# An antibody Fv at the helices and loops of a bacterial protein

The target is a bacterial protein, or possibly one domain of it, annotated as "Signal peptide prediction". The site addressed by the antibody Fv spans several helices and neighbouring loops, and mixes hydrophobic with charged side chains.

Target sequence: MPQFLARTIKLIWASPYTLLGAVVGLLGLATGGGVQRRRGAIEFHGGAVRWLLERVPGIGGAMAMTLGHTILGQTPAALDIAREHEHVHVRQFERWGPLMGPAYVGCSLWLWLCRSGRPYRDNPFEVEAYNHDDCRGPAGHDRA

Starting Fv: VH: QVQLQESGPGLVKPSETLSLTCTVSGFSVSYGSWHWVRQAPGKGLEWLGVIFQEGRTNYNTPFTSRLTISVDTSKNQFSLKLSSVTAADTAVYYCARHGHFAIAHWGQGTLVTVSS VL: EIVLTQSPDFQSVTPKEKVTITCRASQSIGPYLHWYQQKPDQSPKLLIKHTSDLESGIPSRFSGSGSGTDFTLTINSLEAEDAATYYCQQQFESPPTFGQGTKLEIK

The two are predicted to dock like this:
């Protein structure tokens, strides 16, 4: 399959979340934030983006968040820190498309309701990202 | 396992250029972000700068005019050049990789002494 | 730039006792503070990231707490091997900065 065709299909498949991220990111720009492009994703920071991320439930909000092919971060430094982690999520959106939201939430809810783990940290989508951060593959094996 | 090892001259004369190389094994230097941190004898840690996989750098403000960080993907190395050194630049220099949201993989460090 | 001020600068502690080290940031950094341990002639070792998230392979006697500007590293039941200098660190705002360090010795 041609590379540009496969990339276009992935963009379309993840597009509902990419659009949502872009809307939030544009609100960030209108309120003093910034935008940049890194590694094929569009990244937004500051302004309304930071305000929203600070209010994500949990300990002090979220440093960064991925929606399709957009990444939202509190600060440019936060984006630099989280970029490797968040690009795992970009690939997850490319795989799961519109189903990514329901699948992620369903896993977290299952962990919480069954008391089988931490809703964020033990979520399979987050475990994959953390294994990548530790130089491991999706199943926890080392990478060459 | 990711391993980092600093190398370079342990003695540098004032006004010359301090040059260090970090050899990375167990992981490709083409991914992630690669940091230099130093520690003067008996003092705390001071972040110098970072190079990202796309080649973009960010240097700590006091070093902006003197510091260059670069990467050599063919040797799986990244390097530090600090020009116009003085005795104040005498320190243990560490290379490091950013891991799980924090700098987690450190080299063993190399002492560089700036002296006549 | 964000200044991190640790307290105390030095503490001599009896084994098996609880140790508390504090770190204060000059402005709010949310929960985005890390703790490092550095033994003599060794490189720093990451203990805790994001205030309370224990790094893999670190003993459970280490714990962290706090948010905003005030953070605490706690060692429950100190062991002889814990004699080291401890640093807090942030990189939420550029440039990344470290606290001045807290040296911990065994009585």
């Amino acid at each position: 399959m041609p590379q540009f065709l496969a990339r276009t299909i992935k963009l379309i498949w993840a597009s509902p979340y990419t659009l949502l991220g872009a809307v939030v990111g544009l609100l960030g720009l209108a309120t003093g934030g910034g935008v940049q492009r890194r590694r094929g994703a569009i990244e937004f920071h500051g302004g309304a983006v930071r305000w929203l991320l600070e209010r994500v439930p949990g300990i002090g909000g979220a440093m960064a968040m991925t929606l399709g092919h957009t990444i939202l971060g509190q600060t440019p430094a936060a984006l630099d820190i989280a970029r490797e982690h968040e690009h795992v999520h970009v690939r997850q959106f490319e795989r799961w498309g519109p189903l990514m939201g329901p699948a992620y939430v369903g896993c977290s809810l299952w962990l919480w309701l069954c008391r089988s783990g931490r809703p964020y940290r033990d979520n399979p989508f987050e475990v994959e990202a953390y294994n990548h951060d530790d130089c491991r593959g999706p199943a926890g094996h080392d990478r060459a | 396992q990711v391993q980092l090892q600093e190398s370079g001259p342990g003695l540098v004369k004032p006004s010359e250029t301090l040059s260090l190389t970090c050899t990375v094994s167990g992981f490709s230097v083409s991914y992630g972000s690669w940091h230099w941190v130093r520690q003067a004898p008996g003092k705390g840690l001071e972040w110098l700068g970072v190079i990202f996989q796309e080649g973009r750098t960010n240097y700590n403000t006091p070093f902006t005019s003197r510091l260059t960080i670069s990467v050599d993907t063919s040797k799986n190395q990244f390097s530090l050049k600090l020009s116009s050194v003085t005795a104040a630049d005498t320190a243990v220099y560490y290379c490091a990789r950013h891991g799980h949201f924090a700098i987690a993989h450190w080299g063993q460090g190399t002492l560089v002494t700036v002296s006549s | 730039e964000i200044v991190l001020t640790q307290s105390p600068d030095f503490q001599s502690v009896t084994p098996k006792e609880k140790v508390t080290i504090t770190c204060r940031a000059s402005q709010s950094i949310g929960p985005y503070l890390h703790w490092y341990q550095q033994k003599p002639d060794q490189s720093p070792k990451l203990l805790i990231k994001h205030t309370s998230d224990l790094e893999s392979g670190i003993p459970s006697r280490f714990s962290g707490s706090g948010s905003g500007t005030d953070f605490t590293l706690t060692i429950n039941s100190l062991e002889a091997e814990d004699a080291a200098t401890y640093y807090c660190q942030q990189q939420f705002e550029s440039p990344p900065t470290f606290g001045q360090g807290t040296k911990l010795e065994i009585k």

Antibody residues are marked VH or VL and numbered sequentially along each chain. At the start, VH lies against target Arg38, Arg39, the Asp80 to His85 stretch, Tyr130 and Cys135. VL meets target Arg50, the Ile59 to Met63 segment and the Gln74 to Ile81 stretch.

All structures and binding effects described here are computed rather than measured. Each candidate is built on, and compared with, the best design so far, called the reference.

## The VH loops

VH Phe52Ala removes a CDR-H2 ring that rests against target Asp80. The variant's predicted affinity sinks far below that of the reference. No reliable pose emerges, so its contacts are unknown, but the ring plausibly provides support that a methyl group cannot.

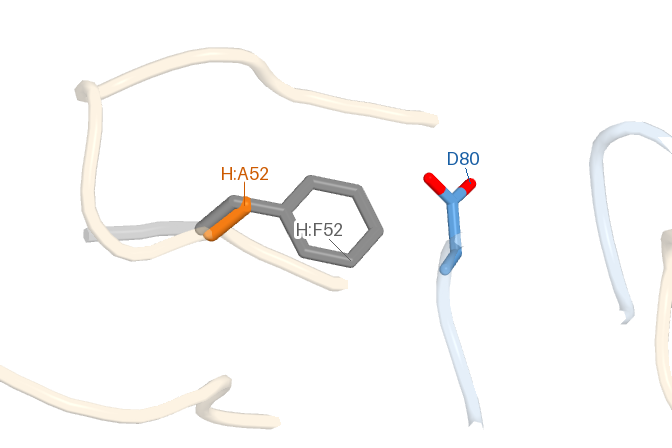
VH Phe52Ala beside target Asp80, overlaid on the earlier pose, with the old side chain gray, the new one orange and the target blue. Only one of the repeated predictions is pictured each time, with dashes for its possible hydrogen bonds; the discussion ignores those that don't recur across predictions.

VH Gln53Asp replaces a CDR-H2 amide that lies against target Arg39 and hydrogen-bonds to it. The modelled interface binds about as well as before. The aspartate sits near the like-charged target Glu84, and some contacts elsewhere lapse. A new hydrogen bond from VH His100 to the target Tyr130 backbone may compensate.

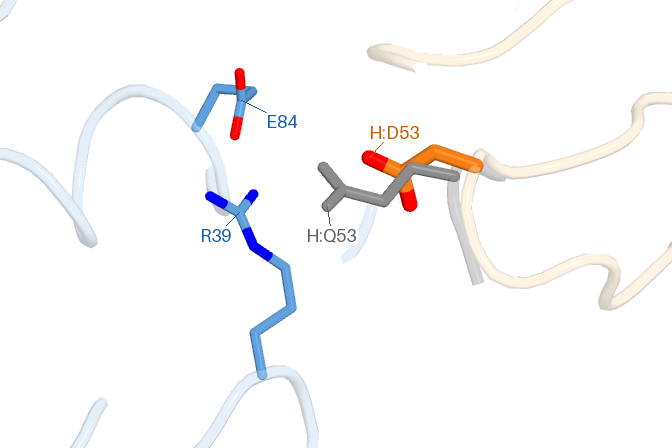
VH Gln53Asp with target Arg39 and Glu84.

VH His100Met exchanges a CDR-H3 imidazole, in contact with target Tyr130, for a flexible thioether. Predicted binding is severely impaired. The complex cannot be placed with confidence, so a need for the ring's shape or polarity is only an inference.

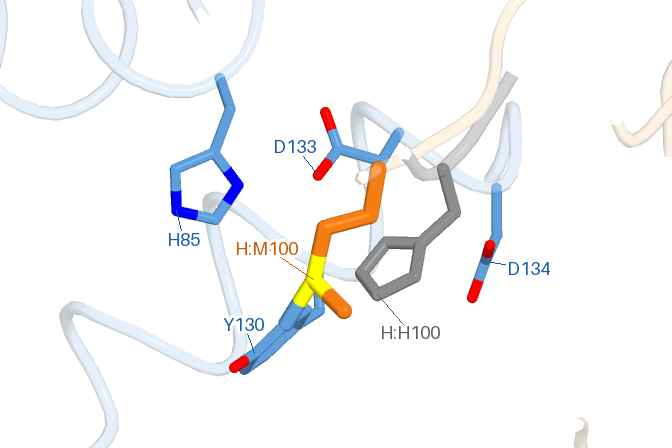
VH His100Met with target His85, Tyr130, Asp133 and Asp134.

VH Phe101Glu puts an acid in place of a CDR-H3 ring nestled among target Ile81, Ala82, His85 and Tyr130. In the computed complex, the variant binds less favorably than the reference. The glutamate only grazes Ile81, the pose shifts, and VL Tyr32 loses its hydrogen bonds to the target backbone. This largely nonpolar patch probably cannot repay the cost of stripping water from a carboxylate.

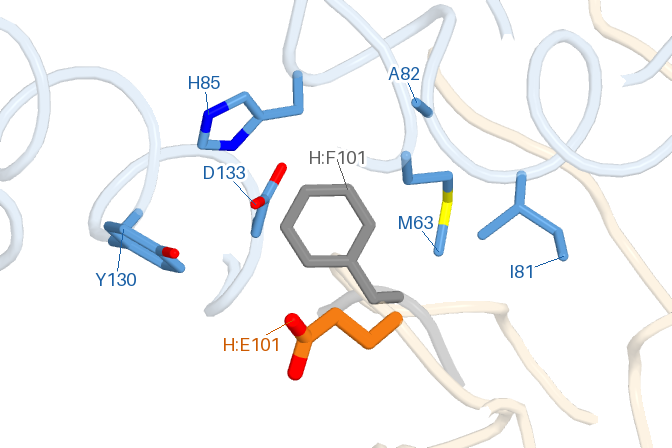
VH Phe101Glu with target Ile81, Ala82, His85 and Tyr130.

VH Phe27Ile alters a CDR-H1 residue that touches target Cys135. The model predicts an interface of about the same strength. Isoleucine keeps that contact, which suggests that either hydrophobic side chain serves in this pose, although a few contacts elsewhere disappear. The starting design remains the reference.

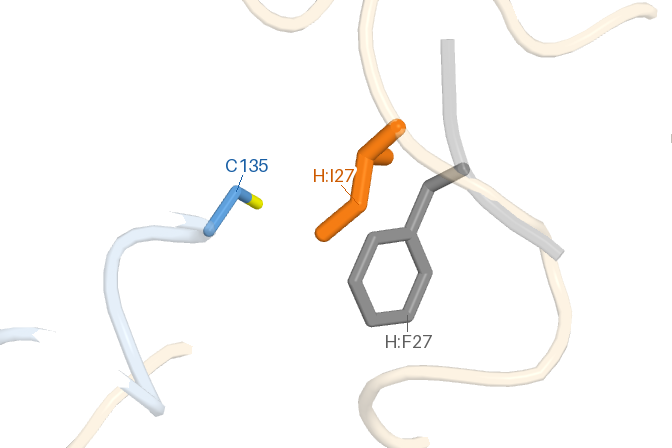
VH Phe27Ile with target Cys135.

## The VL loops

VL Pro31Ala replaces a CDR-L1 proline lying against target Ile59 and Gly60. Predicted affinity rises above that of the reference, and the mutation is carried forward. Alanine retains the Ile59 contact while the pose shifts: VL Tyr32 gains a hydrogen bond to the target Gly60 backbone, VL Phe92 reaches target Arg50, and VH Phe27 moves from target Cys135 to Asp134. Some VH hydrogen bonds are lost, so the benefit may reflect the repositioning as a whole.

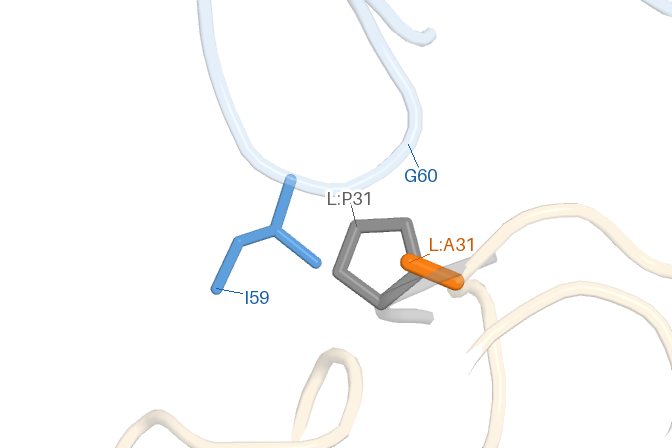
VL Pro31Ala with target Ile59 and Gly60.

VL Glu93Lys reverses the charge of a CDR-L3 residue that forms a salt bridge with target Arg50 and touches target Thr75. The modelled interface binds worse. Lysine places a positive charge beside Arg50, and trading attraction for repulsion probably outweighs the packing that VH Phe101 gains elsewhere.

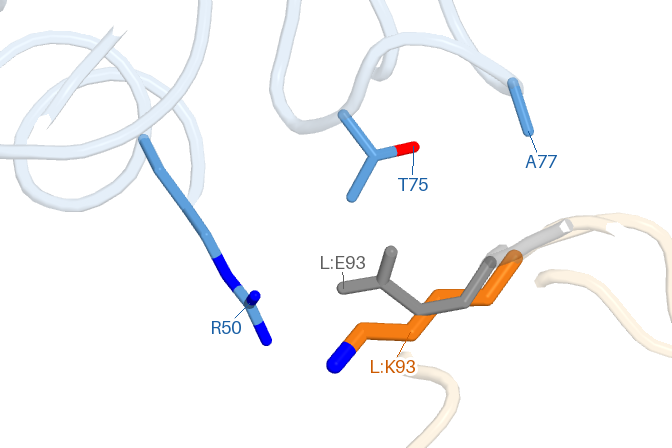
VL Glu93Lys with target Arg50, Thr75 and Ala77.

## VH and the flanks of the site

VH Gly99Arg adds a long, basic side chain at a CDR-H3 position that only brushes target Cys135. Predicted binding is improved, and this candidate becomes the reference. The arginine forms a salt bridge with target Asp134. In addition, the VH His100 backbone bonds to target Asp133, and VH Phe101 regains contact with target Ile81 and Ala82. The charge pair probably helps seat the whole loop.

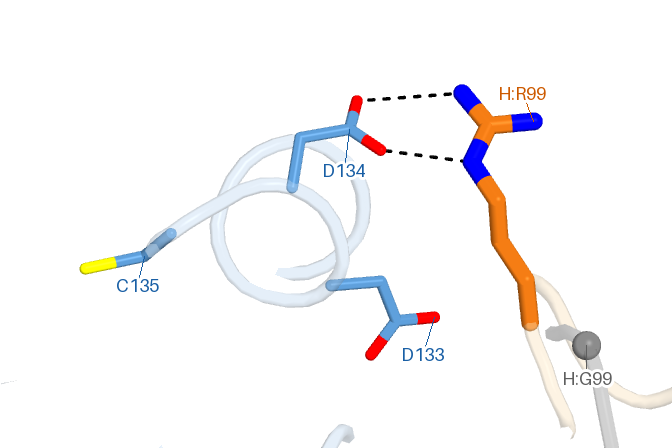
VH Gly99Arg with target Asp133, Asp134 and Cys135.

VH Gln53Leu changes a residue that now makes only glancing contact with target Arg39 and Glu84. In the computed complex, the variant binds about as favorably as the reference. Leucine lies against Arg39, apparently adding little, and is not retained.

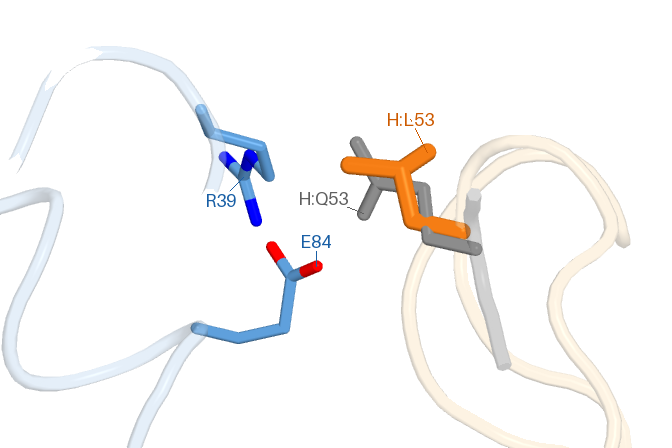
VH Gln53Leu with target Arg39 and Glu84.

VH Tyr31Phe removes the hydroxyl from a CDR-H1 ring resting on target Arg136. According to the model, the strength of the interface is essentially preserved. Phenylalanine finds no steady partner, which suggests that the Arg136 contact contributes little here. The reference keeps tyrosine.

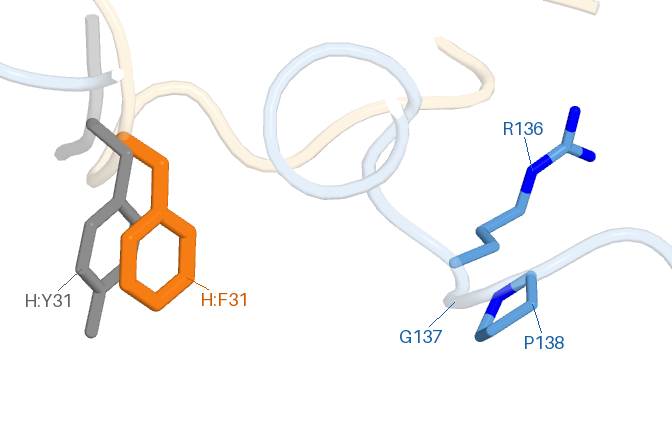
VH Tyr31Phe with target Arg136, Gly137 and Pro138.

VH Phe27Tyr, Tyr31Leu and Glu54Ser are introduced together. In the reference, VH Phe27 lies along target Asp133 to Arg136, VH Tyr31 touches Arg136, and VH Glu54 skims target Arg38 and Arg83. Predicted affinity falls far below that of the reference. With no dependable pose and none of these mutations tested alone, the loss cannot be assigned to any one of them.

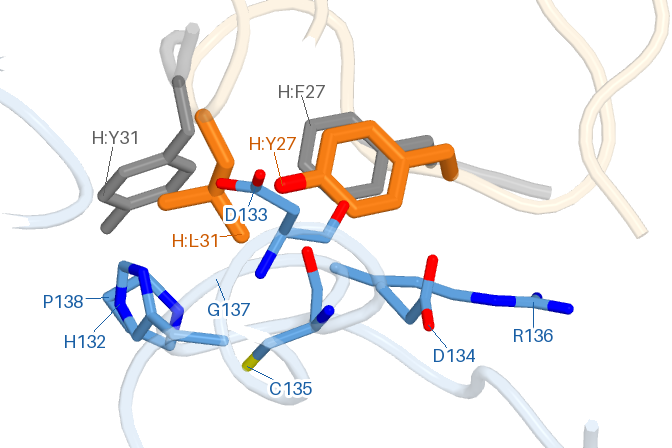
VH Phe27Tyr and Tyr31Leu, overlaid on the earlier pose, with target His132 to Pro138.

## CDR-H3 and the adjoining VL surface

VL Tyr32Phe, Thr51Asp and Gln91Asn are combined. VL Tyr32 touches target Met63 and hydrogen-bonds to target Gln74 and the backbone of Gly60, Gly61 and Met63. VL Thr51 contacts target Ile59, and VL Gln91 contacts target Ile81. The modelled interface binds much as before, and the reference stands. Phenylalanine rests against target Met63, Gln74 and Ala78, the aspartate scarcely reaches Ile59, and the asparagine stays on Ile81. Ring packing may offset the missing hydrogen bonds.

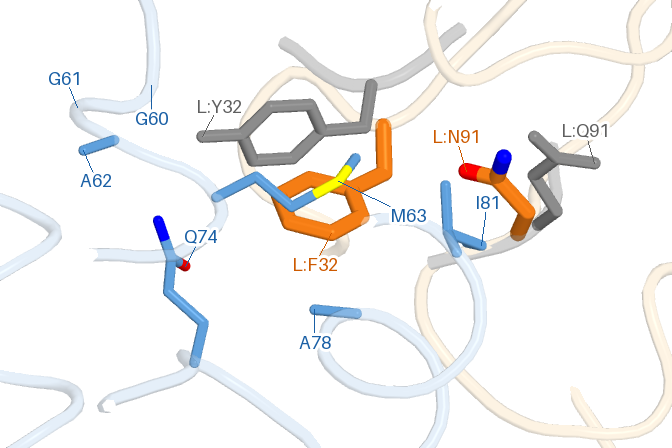
VL Tyr32Phe and Gln91Asn with target Met63, Gln74, Ala78 and Ile81.

VH His100Tyr enlarges a residue that contacts target Tyr130 and Asp133, bonding through its side chain to the Tyr130 backbone and through its own backbone to Asp133. Predicted binding is impaired. Tyrosine keeps the packing and adds a hydrogen bond to target Asp134, but both original bonds are lost. Together with the methionine result, this suggests that histidine's particular size and bonding geometry matter.

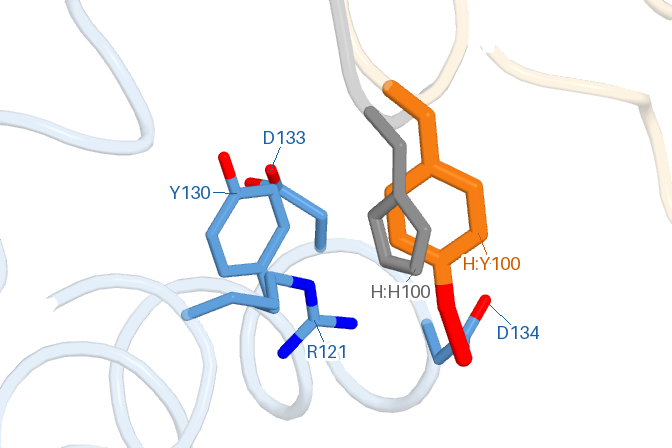
VH His100Tyr with target Arg121, Tyr130, Asp133 and Asp134.

VL Tyr32Phe alone removes the hydroxyl that bonds to target Gln74 and the backbone of Gly60, Gly61 and Met63. The variant is computed to bind about as favorably as the reference, which stays in place. The ring still contacts Met63 and lies against Gln74. The hydroxyl's bonds may be worth little more than those it would make with water.

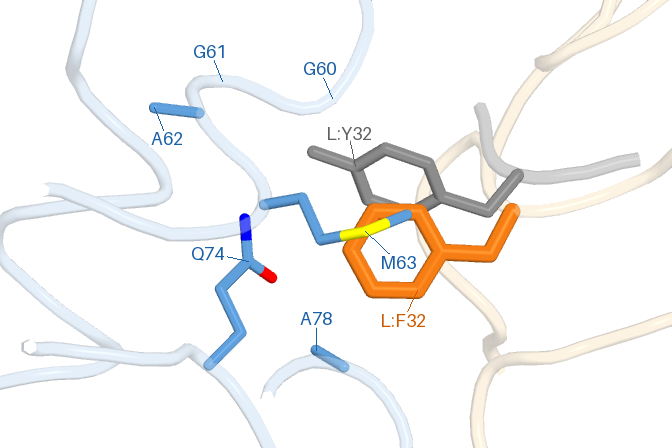
VL Tyr32Phe with target Gly60 to Met63, Gln74 and Ala78.

VH His100Val is combined with VL Tyr32Asn and Gln91Val. The original residues engage, respectively, target Tyr130 and Asp133, the target's Gly60 loop and Gln74, and target Ile81. The model predicts a greatly weakened interface. The replacements still touch Tyr130, Met63 and Ile81, but the hydrogen bonds of VH His100 and VL Tyr32 are gone. Loss of the histidine is a plausible contributor, although the effects cannot be separated.

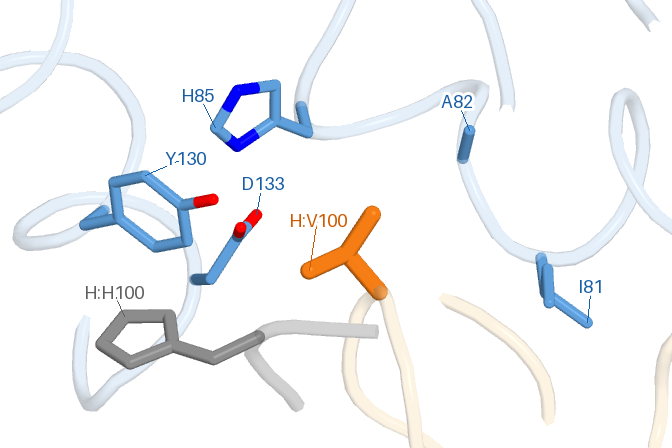
VH His100Val with target Ile81, His85, Tyr130 and Asp133, with the earlier binder overlaid on the new pose.

VL Ala31Pro, Tyr32Phe and Phe92Leu are made together. VL Ala31 touches target Ile59, and VL Tyr32 bonds to the target's Gly60 loop and Gln74. VL Phe92 contacts target Arg50, Gln74 and Thr75, with a backbone hydrogen bond to Thr75. Predicted affinity rises above that of the reference, and all three mutations are kept. Proline now meets target Gly60, and phenylalanine lies on target Ala62 and Met63. Leucine preserves the Gln74 and Thr75 interactions but leaves Arg50. The contacts do not clearly explain the gain, and since Tyr32Phe alone is neutral, it presumably involves the other mutations or their combination.

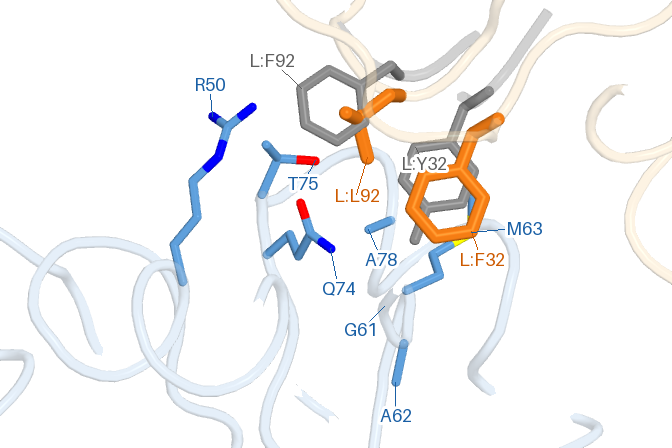
VL Phe92Leu and Tyr32Phe with target Arg50, Ala62, Met63, Gln74 and Thr75.

## The interface as a whole

This last candidate is the best overall and is predicted to bind far better than the starting Fv. With VL Pro31 restored, it differs from the start by VH Gly99Arg, VL Tyr32Phe and VL Phe92Leu.

Final Fv: VH: QVQLQESGPGLVKPSETLSLTCTVSGFSVSYGSWHWVRQAPGKGLEWLGVIFQEGRTNYNTPFTSRLTISVDTSKNQFSLKLSSVTAADTAVYYCARHRHFAIAHWGQGTLVTVSS VL: EIVLTQSPDFQSVTPKEKVTITCRASQSIGPFLHWYQQKPDQSPKLLIKHTSDLESGIPSRFSGSGSGTDFTLTINSLEAEDAATYYCQQQLESPPTFGQGTKLEIK

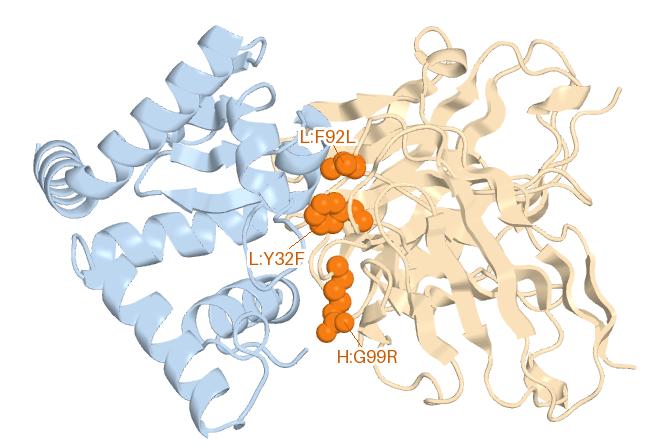
The final complex, with the target pale blue, the Fv pale orange and the side chains that differ from the start as orange spheres.

The predictions favor a binder centred on CDR-H3: arginine at VH 99 to pair with target Asp134, histidine at VH 100 to hydrogen-bond with target Tyr130 and Asp133, and a hydrophobic ring at VH 101 against target Ile81, Ala82, His85 and Tyr130. They also favor keeping the ring of VH Phe52 over target Asp80 and an acid at VL 93 opposite target Arg50. Nonpolar side chains suit VL 32 and VL 92, near target Met63 and Thr75, where phenylalanine and leucine do best in the company of VL Pro31.

VH 53 tolerates both replacements tested, and the hydroxyls of VH Tyr31 and VL Tyr32 appear dispensable. The predictions argue against trimming VH 52 to alanine, replacing VH His100, placing an acid at VH 101, facing target Arg50 with a positive charge, or combining VH Phe27Tyr, Tyr31Leu and Glu54Ser.